The target is an HTH hxlR-type domain-containing protein.

Target sequence: MDDCLPSYTPLEDTGFGYTLSLINGKYKMIIMYWLYGKTVMRFNEMQRCIGNISFRTLSNTLKELERDGLIIRKEYPQIPPKVEYRLSERGQSLIPLLDMMCEWGEQNKPS

Starting minibinder sequence: STPRVERFMQRLAQADDDTFQDLFDEFMIIVHRANLAKEAGLSAEEGNVYSEDELDELFELFDEAYERLAQ

Backbone model:
Amino acid sequence: MDDCLPSYTPLEDTGFGYTLSLINGKYKMIIMYWLYGKTVMRFNEMQRCIGNISFRTLSNTLKELERDGLIIRKEYPQIPPKVEYRLSERGQSLIPLLDMMCEWGEQNKPS
Amino acid sequence: STPRVERFMQRLAQADDDTFQDLFDEFMIIVHRANLAKEAGLSAEEGNVYSEDELDELFELFDEAYERLAQ
């Protein structure tokens, strides 16, 4: 905790800043939380669960999450083809952080 | 629109929910390959992938099919 606070290091160069660079954005944490809850999901399934996200935004966000090693995309060579997404080991390791955010939010959100 | 986009349009017009999900996975493979070509610095022609205009059109077609099936 104290190593993450700014002192002589710009915030963006700290551990907090690094973590923020990976999950910052409107949908990244939401996608990861759905993948945690469902274990594996197809694209259309994710859009239905999140609801208020365009297909293009979901596609771009998944690309970013995969690039950063937080999710695993798997193509199945079958007819018709299938694509599945799941959390990587690295993505899974962030779930306790998201759980803490959820707990704080539940205790502090307006009723 | 191009012949391959028109073929997708025809398939989407006849899709139920299960077919729509399968077609979307096929589309996501197409998008993935286009993204890889772009990251490699290739034009759509050089990478033998769908163009940005074709992808834009397909996203609209899938939006329209989704709206129809959600009724």

All structures and binding outcomes here are computed predictions, not laboratory measurements.

## Trial 1: Tyr66

With alanine in place of the binder's Tyr66, the predicted affinity for the target is higher. On helix 3, the tyrosine hydrogen-bonds to target Gln47 and rests against target Phe55, whereas alanine keeps only the Phe55 contact. The bulky ring may cost more to accommodate than its hydrogen bond repays. This variant becomes the current lead.

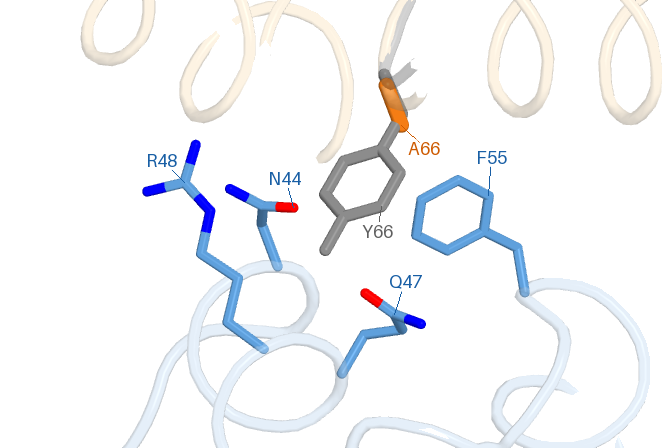
Alanine (orange) in place of Tyr66 (gray), with target Gln47 and Phe55 (blue). Throughout, dashed lines are the polar contacts of just the one model drawn; the discussion ignores those that don't recur across predictions.

## Trial 2: Ile29 and His32

With valine in place of Ile29 and arginine in place of His32, the modelled complex is less stable, so the current lead stays. On helix 2, valine still meets target Glu75 and Pro81 but no longer reaches Val83. The arginine forms a salt bridge with target Glu66, yet brings its positive charge close to target Arg73. Lost packing or repulsion could each be responsible.

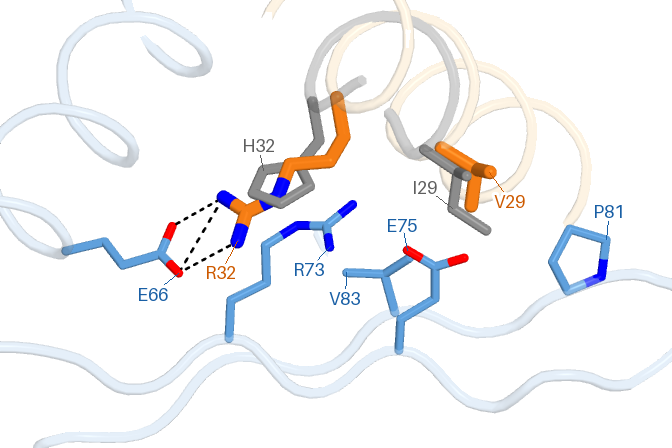
Valine in place of Ile29 and arginine in place of His32, with target Glu66, Arg73 and Val83.

## Trial 3: Asp25

With glutamate in place of Asp25, the computed affinity is far lower than the current lead's, and the mutation is dropped. Both acids pair with target Arg42 and hydrogen-bond to the backbone of target Val83, but glutamate lies against Arg42 and Pro81 instead of Lys82 and Val83. Binder Asp17, Phe20 and Gln21 also lose contacts. The extra methylene probably pushes this part of helix 2 out of position.

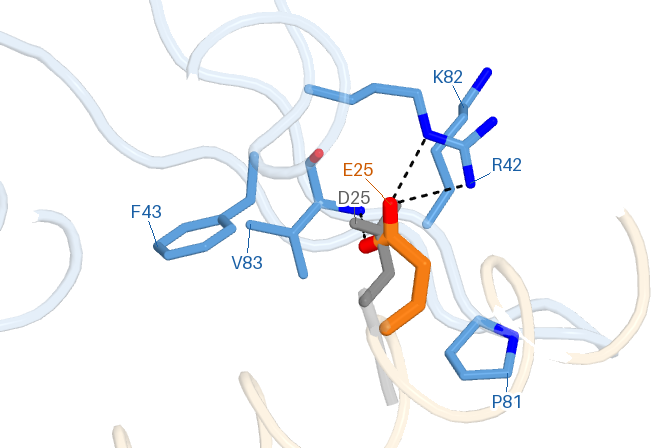
Glutamate in place of Asp25, with target Arg42, Pro81, Lys82 and Val83.

## Trial 4: Ile29 and Asp63

In the modelled complex, the variant with methionine in place of Ile29 and asparagine in place of Asp63 binds far less favorably than the current lead. Neither mutation is kept. Beforehand, the isoleucine sits against target Glu75, Pro81 and Val83, and the aspartate against target Phe55. The variant cannot be placed reliably on the target, so contacts cannot tell us which mutation matters.

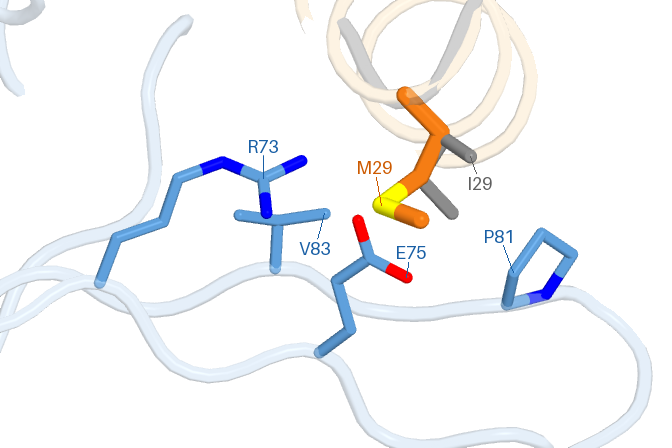
Methionine in place of Ile29, laid onto the earlier pose, with target Glu75, Pro81 and Val83.

## Trial 5: Ile29

With arginine in place of Ile29, predicted binding deteriorates sharply, and the current lead stands. No dependable bound structure emerges. Isoleucine offers a compact nonpolar surface to target Pro81 and Val83, and a long, charged side chain presumably fits there poorly, even with target Glu75 nearby.

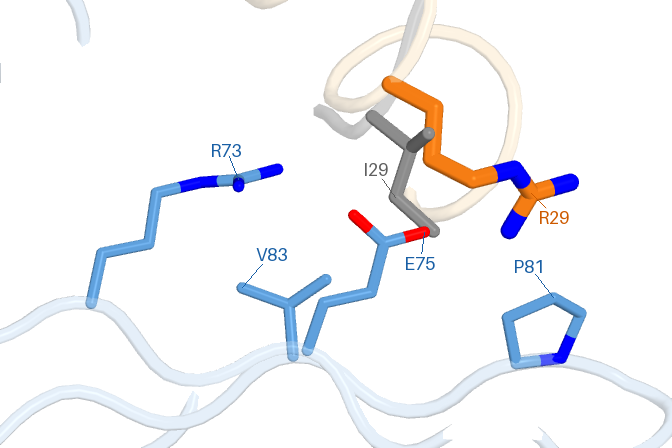
Arginine in place of Ile29, with target Arg73, Glu75, Pro81 and Val83.

## Trial 6: Asp22

The variant with tyrosine in place of Asp22 is predicted to lose much of its affinity and is set aside. Tyrosine preserves the contact with target Pro80 but cannot replace the salt bridge to target Arg42. Binder Phe20 also parts from target Asn44. This suggests that the negative charge matters here, beyond simply covering the proline.

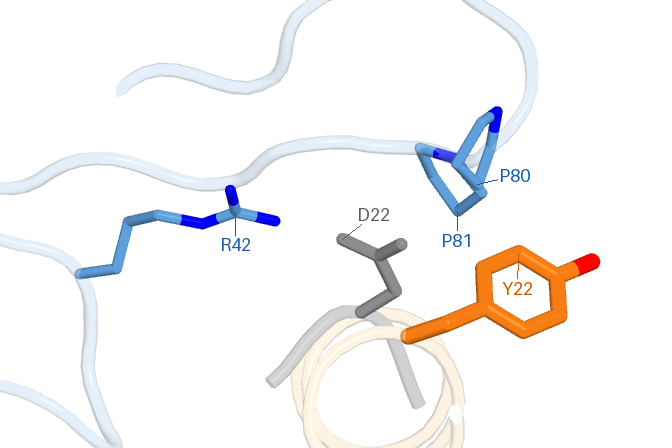
Tyrosine in place of Asp22, with target Arg42 and Pro80.

## Trial 7: Phe62

With glutamate in place of Phe62, the expected affinity is far lower, so the phenylalanine stays. In the current lead, this helix 3 ring leans on target Phe55. The variant's position on the target is uncertain, but a carboxylate is costly to remove from water and is probably a poor partner for that nonpolar ring.

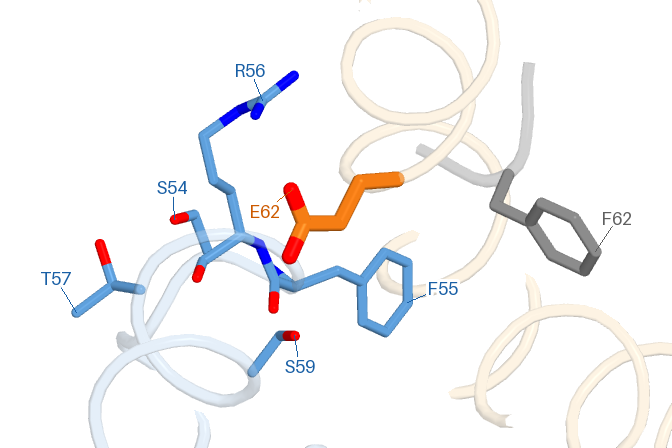
Glutamate in place of Phe62, laid onto the earlier pose, with target Phe55 and Arg56.

## Trial 8: Phe59 and Ala66

With glutamine in place of Phe59 and tyrosine in place of Ala66, the computed complex is much less stable, and both mutations are dropped. Binder Phe59 spans target Phe55, Arg56 and Ser59; glutamine touches Phe55 and hydrogen-bonds to Arg56 but misses Ser59. The restored tyrosine meets target Arg48 instead of Phe55. Binder Phe20 and Phe62 also leave target Phe55, while binder Phe27 and Met28 come into contact with it. Trial 1 suggests that the tyrosine contributes to the loss, though its share is unknown.

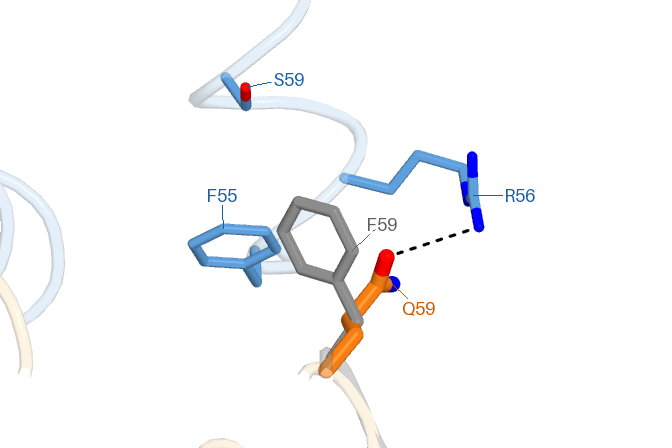
Glutamine in place of Phe59, with target Phe55, Arg56 and Ser59.

## Trial 9: Phe59

With aspartate in place of Phe59, the predicted affinity falls far below that of the current lead, which is retained. An acid might seem a natural partner for target Arg56, but no trustworthy bound arrangement results. The likely problem is losing the broad ring that covers target Phe55, Arg56 and Ser59.

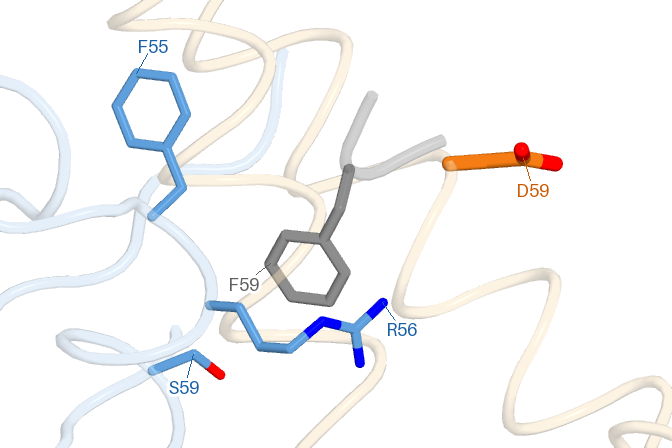
Aspartate in place of Phe59, laid onto the earlier pose, with target Phe55, Arg56 and Ser59.

## Trial 10: Met9

In the modelled complex, the variant with arginine in place of Met9 binds more favorably and becomes the current lead. Neither side chain makes a lasting contact with the target from this helix 1 position, so the contacts do not explain the gain. Binder Arg9 is carried forward alongside Ala66.

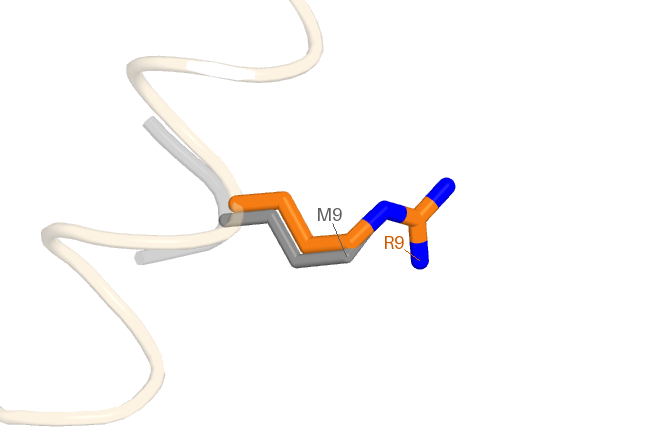
Arginine in place of Met9, with no target residue close enough to draw.

## Trial 11: Asp17 and Asp22

With asparagine in place of Asp17 and isoleucine in place of Asp22, computed binding deteriorates greatly, and neither is kept. Asparagine gives up the salt bridge to target Arg48. Isoleucine stays against target Pro80 but gives up the bridge to target Arg42. The result agrees with trial 6 on the value of binder Asp22, although the two losses are not separated here.

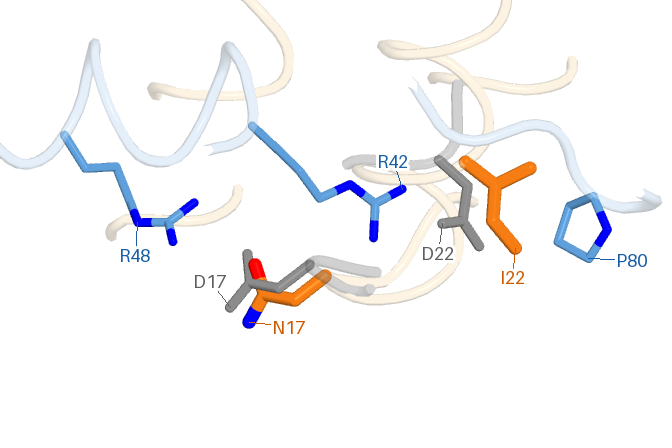
Asparagine in place of Asp17 and isoleucine in place of Asp22, with target Arg42, Arg48 and Pro80.

## Trial 12: Phe20 and Asp63

The variant with valine in place of Phe20 and leucine in place of Asp63 roughly keeps its predicted affinity, and the current lead is unchanged. The phenylalanine contacts target Asn44 and Phe55, while valine only grazes Asn44. Leucine, however, settles against target Phe55, which the aspartate only brushes, and binder Phe24 picks up target Asn44. Gains and losses may cancel.

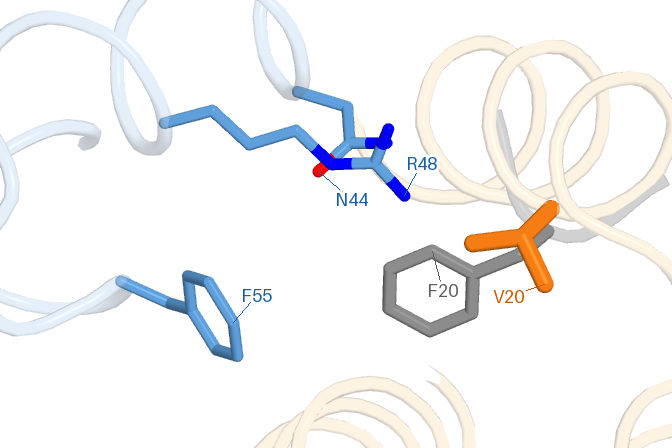
Valine in place of Phe20, with target Asn44, Arg48 and Phe55.

## Trial 13: Phe24

With tyrosine in place of Phe24, the predicted affinity is much lower, and the mutation is dropped. The ring still meets target Phe43 and Phe55 and adds Asn44. Around it, binder Phe27 and Met28 replace Phe20 and Ala66 against target Phe55, and binder Glu26 leaves target Pro81. There may be too little room for the added hydroxyl without disturbing the neighbors.

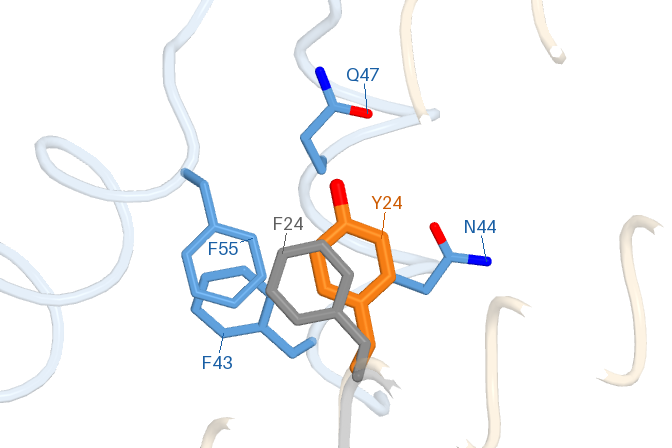
Tyrosine in place of Phe24, with target Phe43, Asn44 and Phe55.

## Trial 14: Asn35

With aspartate in place of Asn35, the modelled complex is about equally stable, so the current lead stays. The contact with target Lys63 now includes a salt bridge, and binder Arg33 pairs with target Glu75. New charge pairs need not help, perhaps because their attraction only repays the cost of shedding water.

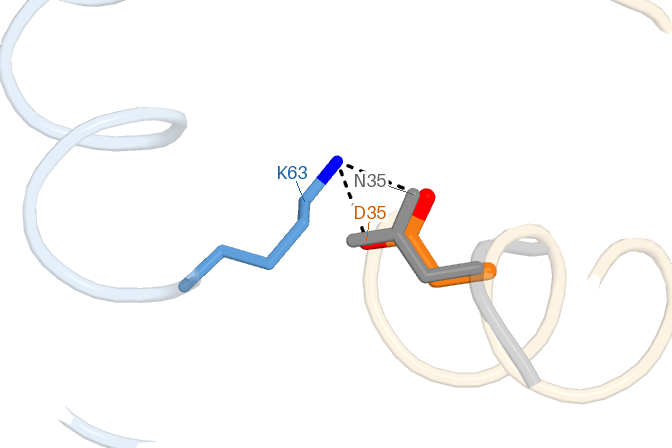
Aspartate in place of Asn35, with target Lys63.

## Trial 15: Phe24 and Asp25

With serine in place of both Phe24 and Asp25, the computed affinity is higher, and this variant becomes the current lead. Binder Ser24 keeps target Phe55 but releases Phe43. Binder Ser25 trades the salt bridge with target Arg42 for a hydrogen bond, while still touching target Lys82 and Val83 and bonding to the Val83 backbone.

Elsewhere, binder Phe27 gains contact with target Phe55 as binder Ala66 loses it. Binder Asp63 meets target Ser54 and hydrogen-bonds to the Phe55 backbone. Smaller side chains may let the helices seat more comfortably, but neither serine can be credited alone.

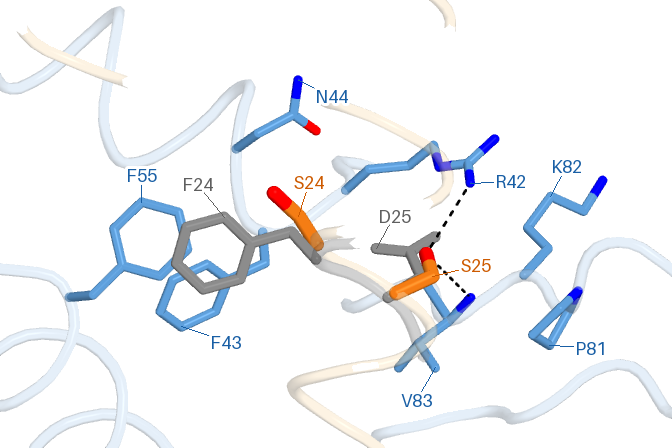
Serines in place of Phe24 and Asp25, with target Arg42, Phe43, Phe55 and Val83.

## Trial 16: Glu39

In the modelled complex, the variant with aspartate in place of Glu39 binds about as favorably as the current lead and is not adopted. Glutamate hardly reaches target Lys63, whereas aspartate forms a salt bridge with it. As in trial 14, pairing with this lysine appears to add little.

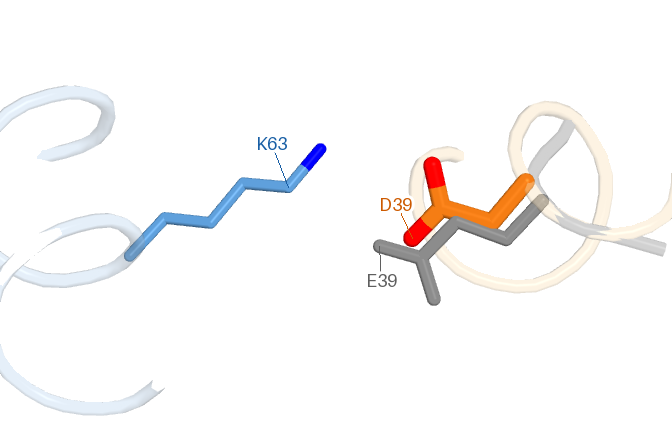
Aspartate in place of Glu39, with target Lys63.

## Trial 17: His32

With glutamate in place of His32, predicted binding remains comparable, and the histidine stays. Both side chains lie against target Arg73. Glutamate adds a salt bridge to target Lys63, binder Arg33 pairs with target Glu75, and binder Ser24 touches target Asn44. Again, the extra polar contacts bring no evident net benefit.

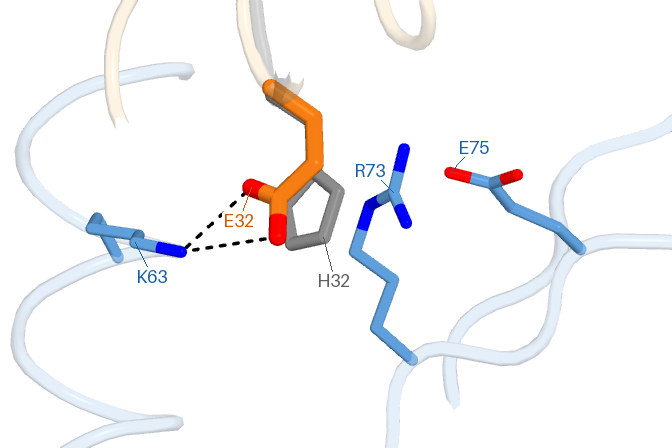
Glutamate in place of His32, with target Lys63, Arg73 and Glu75.

## Trial 18: His32 again

The variant with tyrosine in place of His32 is expected to keep about the same affinity, leaving the current lead unchanged. Tyrosine rests on target Arg73 as histidine does, which suggests that this contact does not depend on a particular ring.

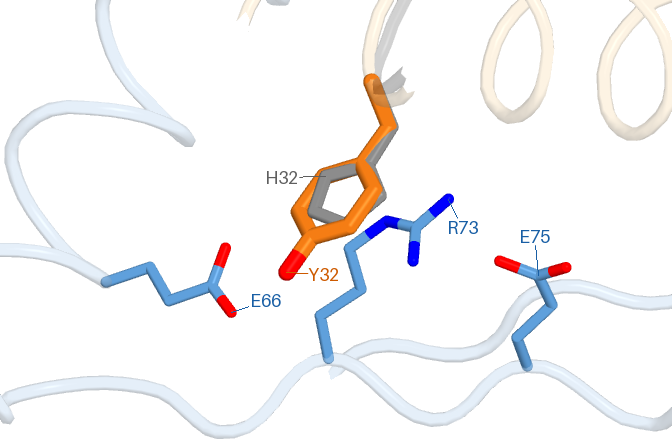
Tyrosine in place of His32, with target Glu66, Arg73 and Glu75.

## Trial 19: Asp17 and Phe20

With leucine in place of both Asp17 and Phe20, the predicted affinity is about the same, and neither mutation is kept. Binder Leu17 loses the salt bridge to target Arg48 and only skims that residue and Asn44. Binder Leu20 holds target Asn44 but, like binder Ser24, loses target Phe55, while binder Met28 gains target Ser59. The bridge from position 17 thus seems dispensable, pointing to position 22 as the likelier cause in trial 11.

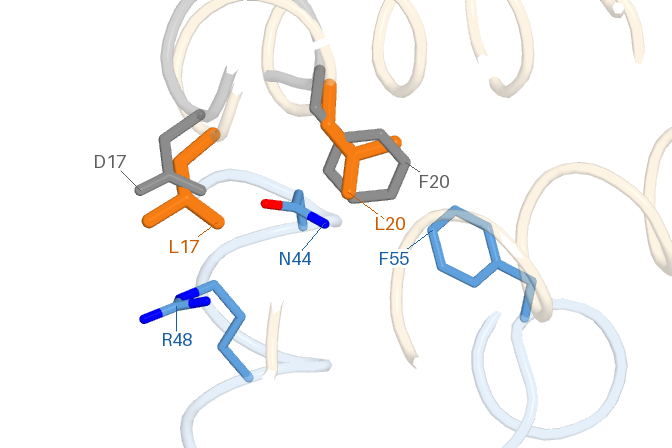
Leucines in place of Asp17 and Phe20, with target Asn44, Arg48 and Phe55.

## What the target wants

The best design overall is the trial 15 variant, predicted to bind far better than the start. It carries arginine in place of Met9, serines in place of Phe24 and Asp25, and alanine in place of Tyr66.

Final sequence: STPRVERFRQRLAQADDDTFQDLSSEFMIIVHRANLAKEAGLSAEEGNVYSEDELDELFELFDEAAERLAQ

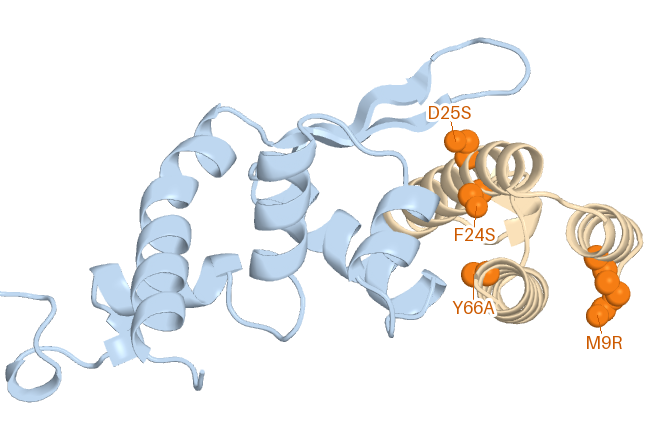
The whole final complex, with the target pale blue, the binder pale orange and the side chains that differ from the start as orange spheres.

The predictions favor nonpolar cover for target Phe55, supplied by binder Phe59 and Phe62 on helix 3. On helix 2, they favor isoleucine at position 29 against target Pro81 and Val83, and aspartate at position 22 paired with target Arg42. Small side chains do well at binder position 66 and, as a pair of serines, at 24 and 25, with position 25 bonded to the backbone of target Val83. Arginine at binder position 9 is also favored, without a visible interface reason.

Binder positions 17, 20, 32, 35, 39 and 63 each tolerate some change, alone or in pairs, and extra salt bridges to target Lys63 bring no predicted gain. The predictions argue against acids at binder positions 59 and 62, arginine at 29, removing the charge at 22, and enlarging position 24 to tyrosine or 25 to glutamate.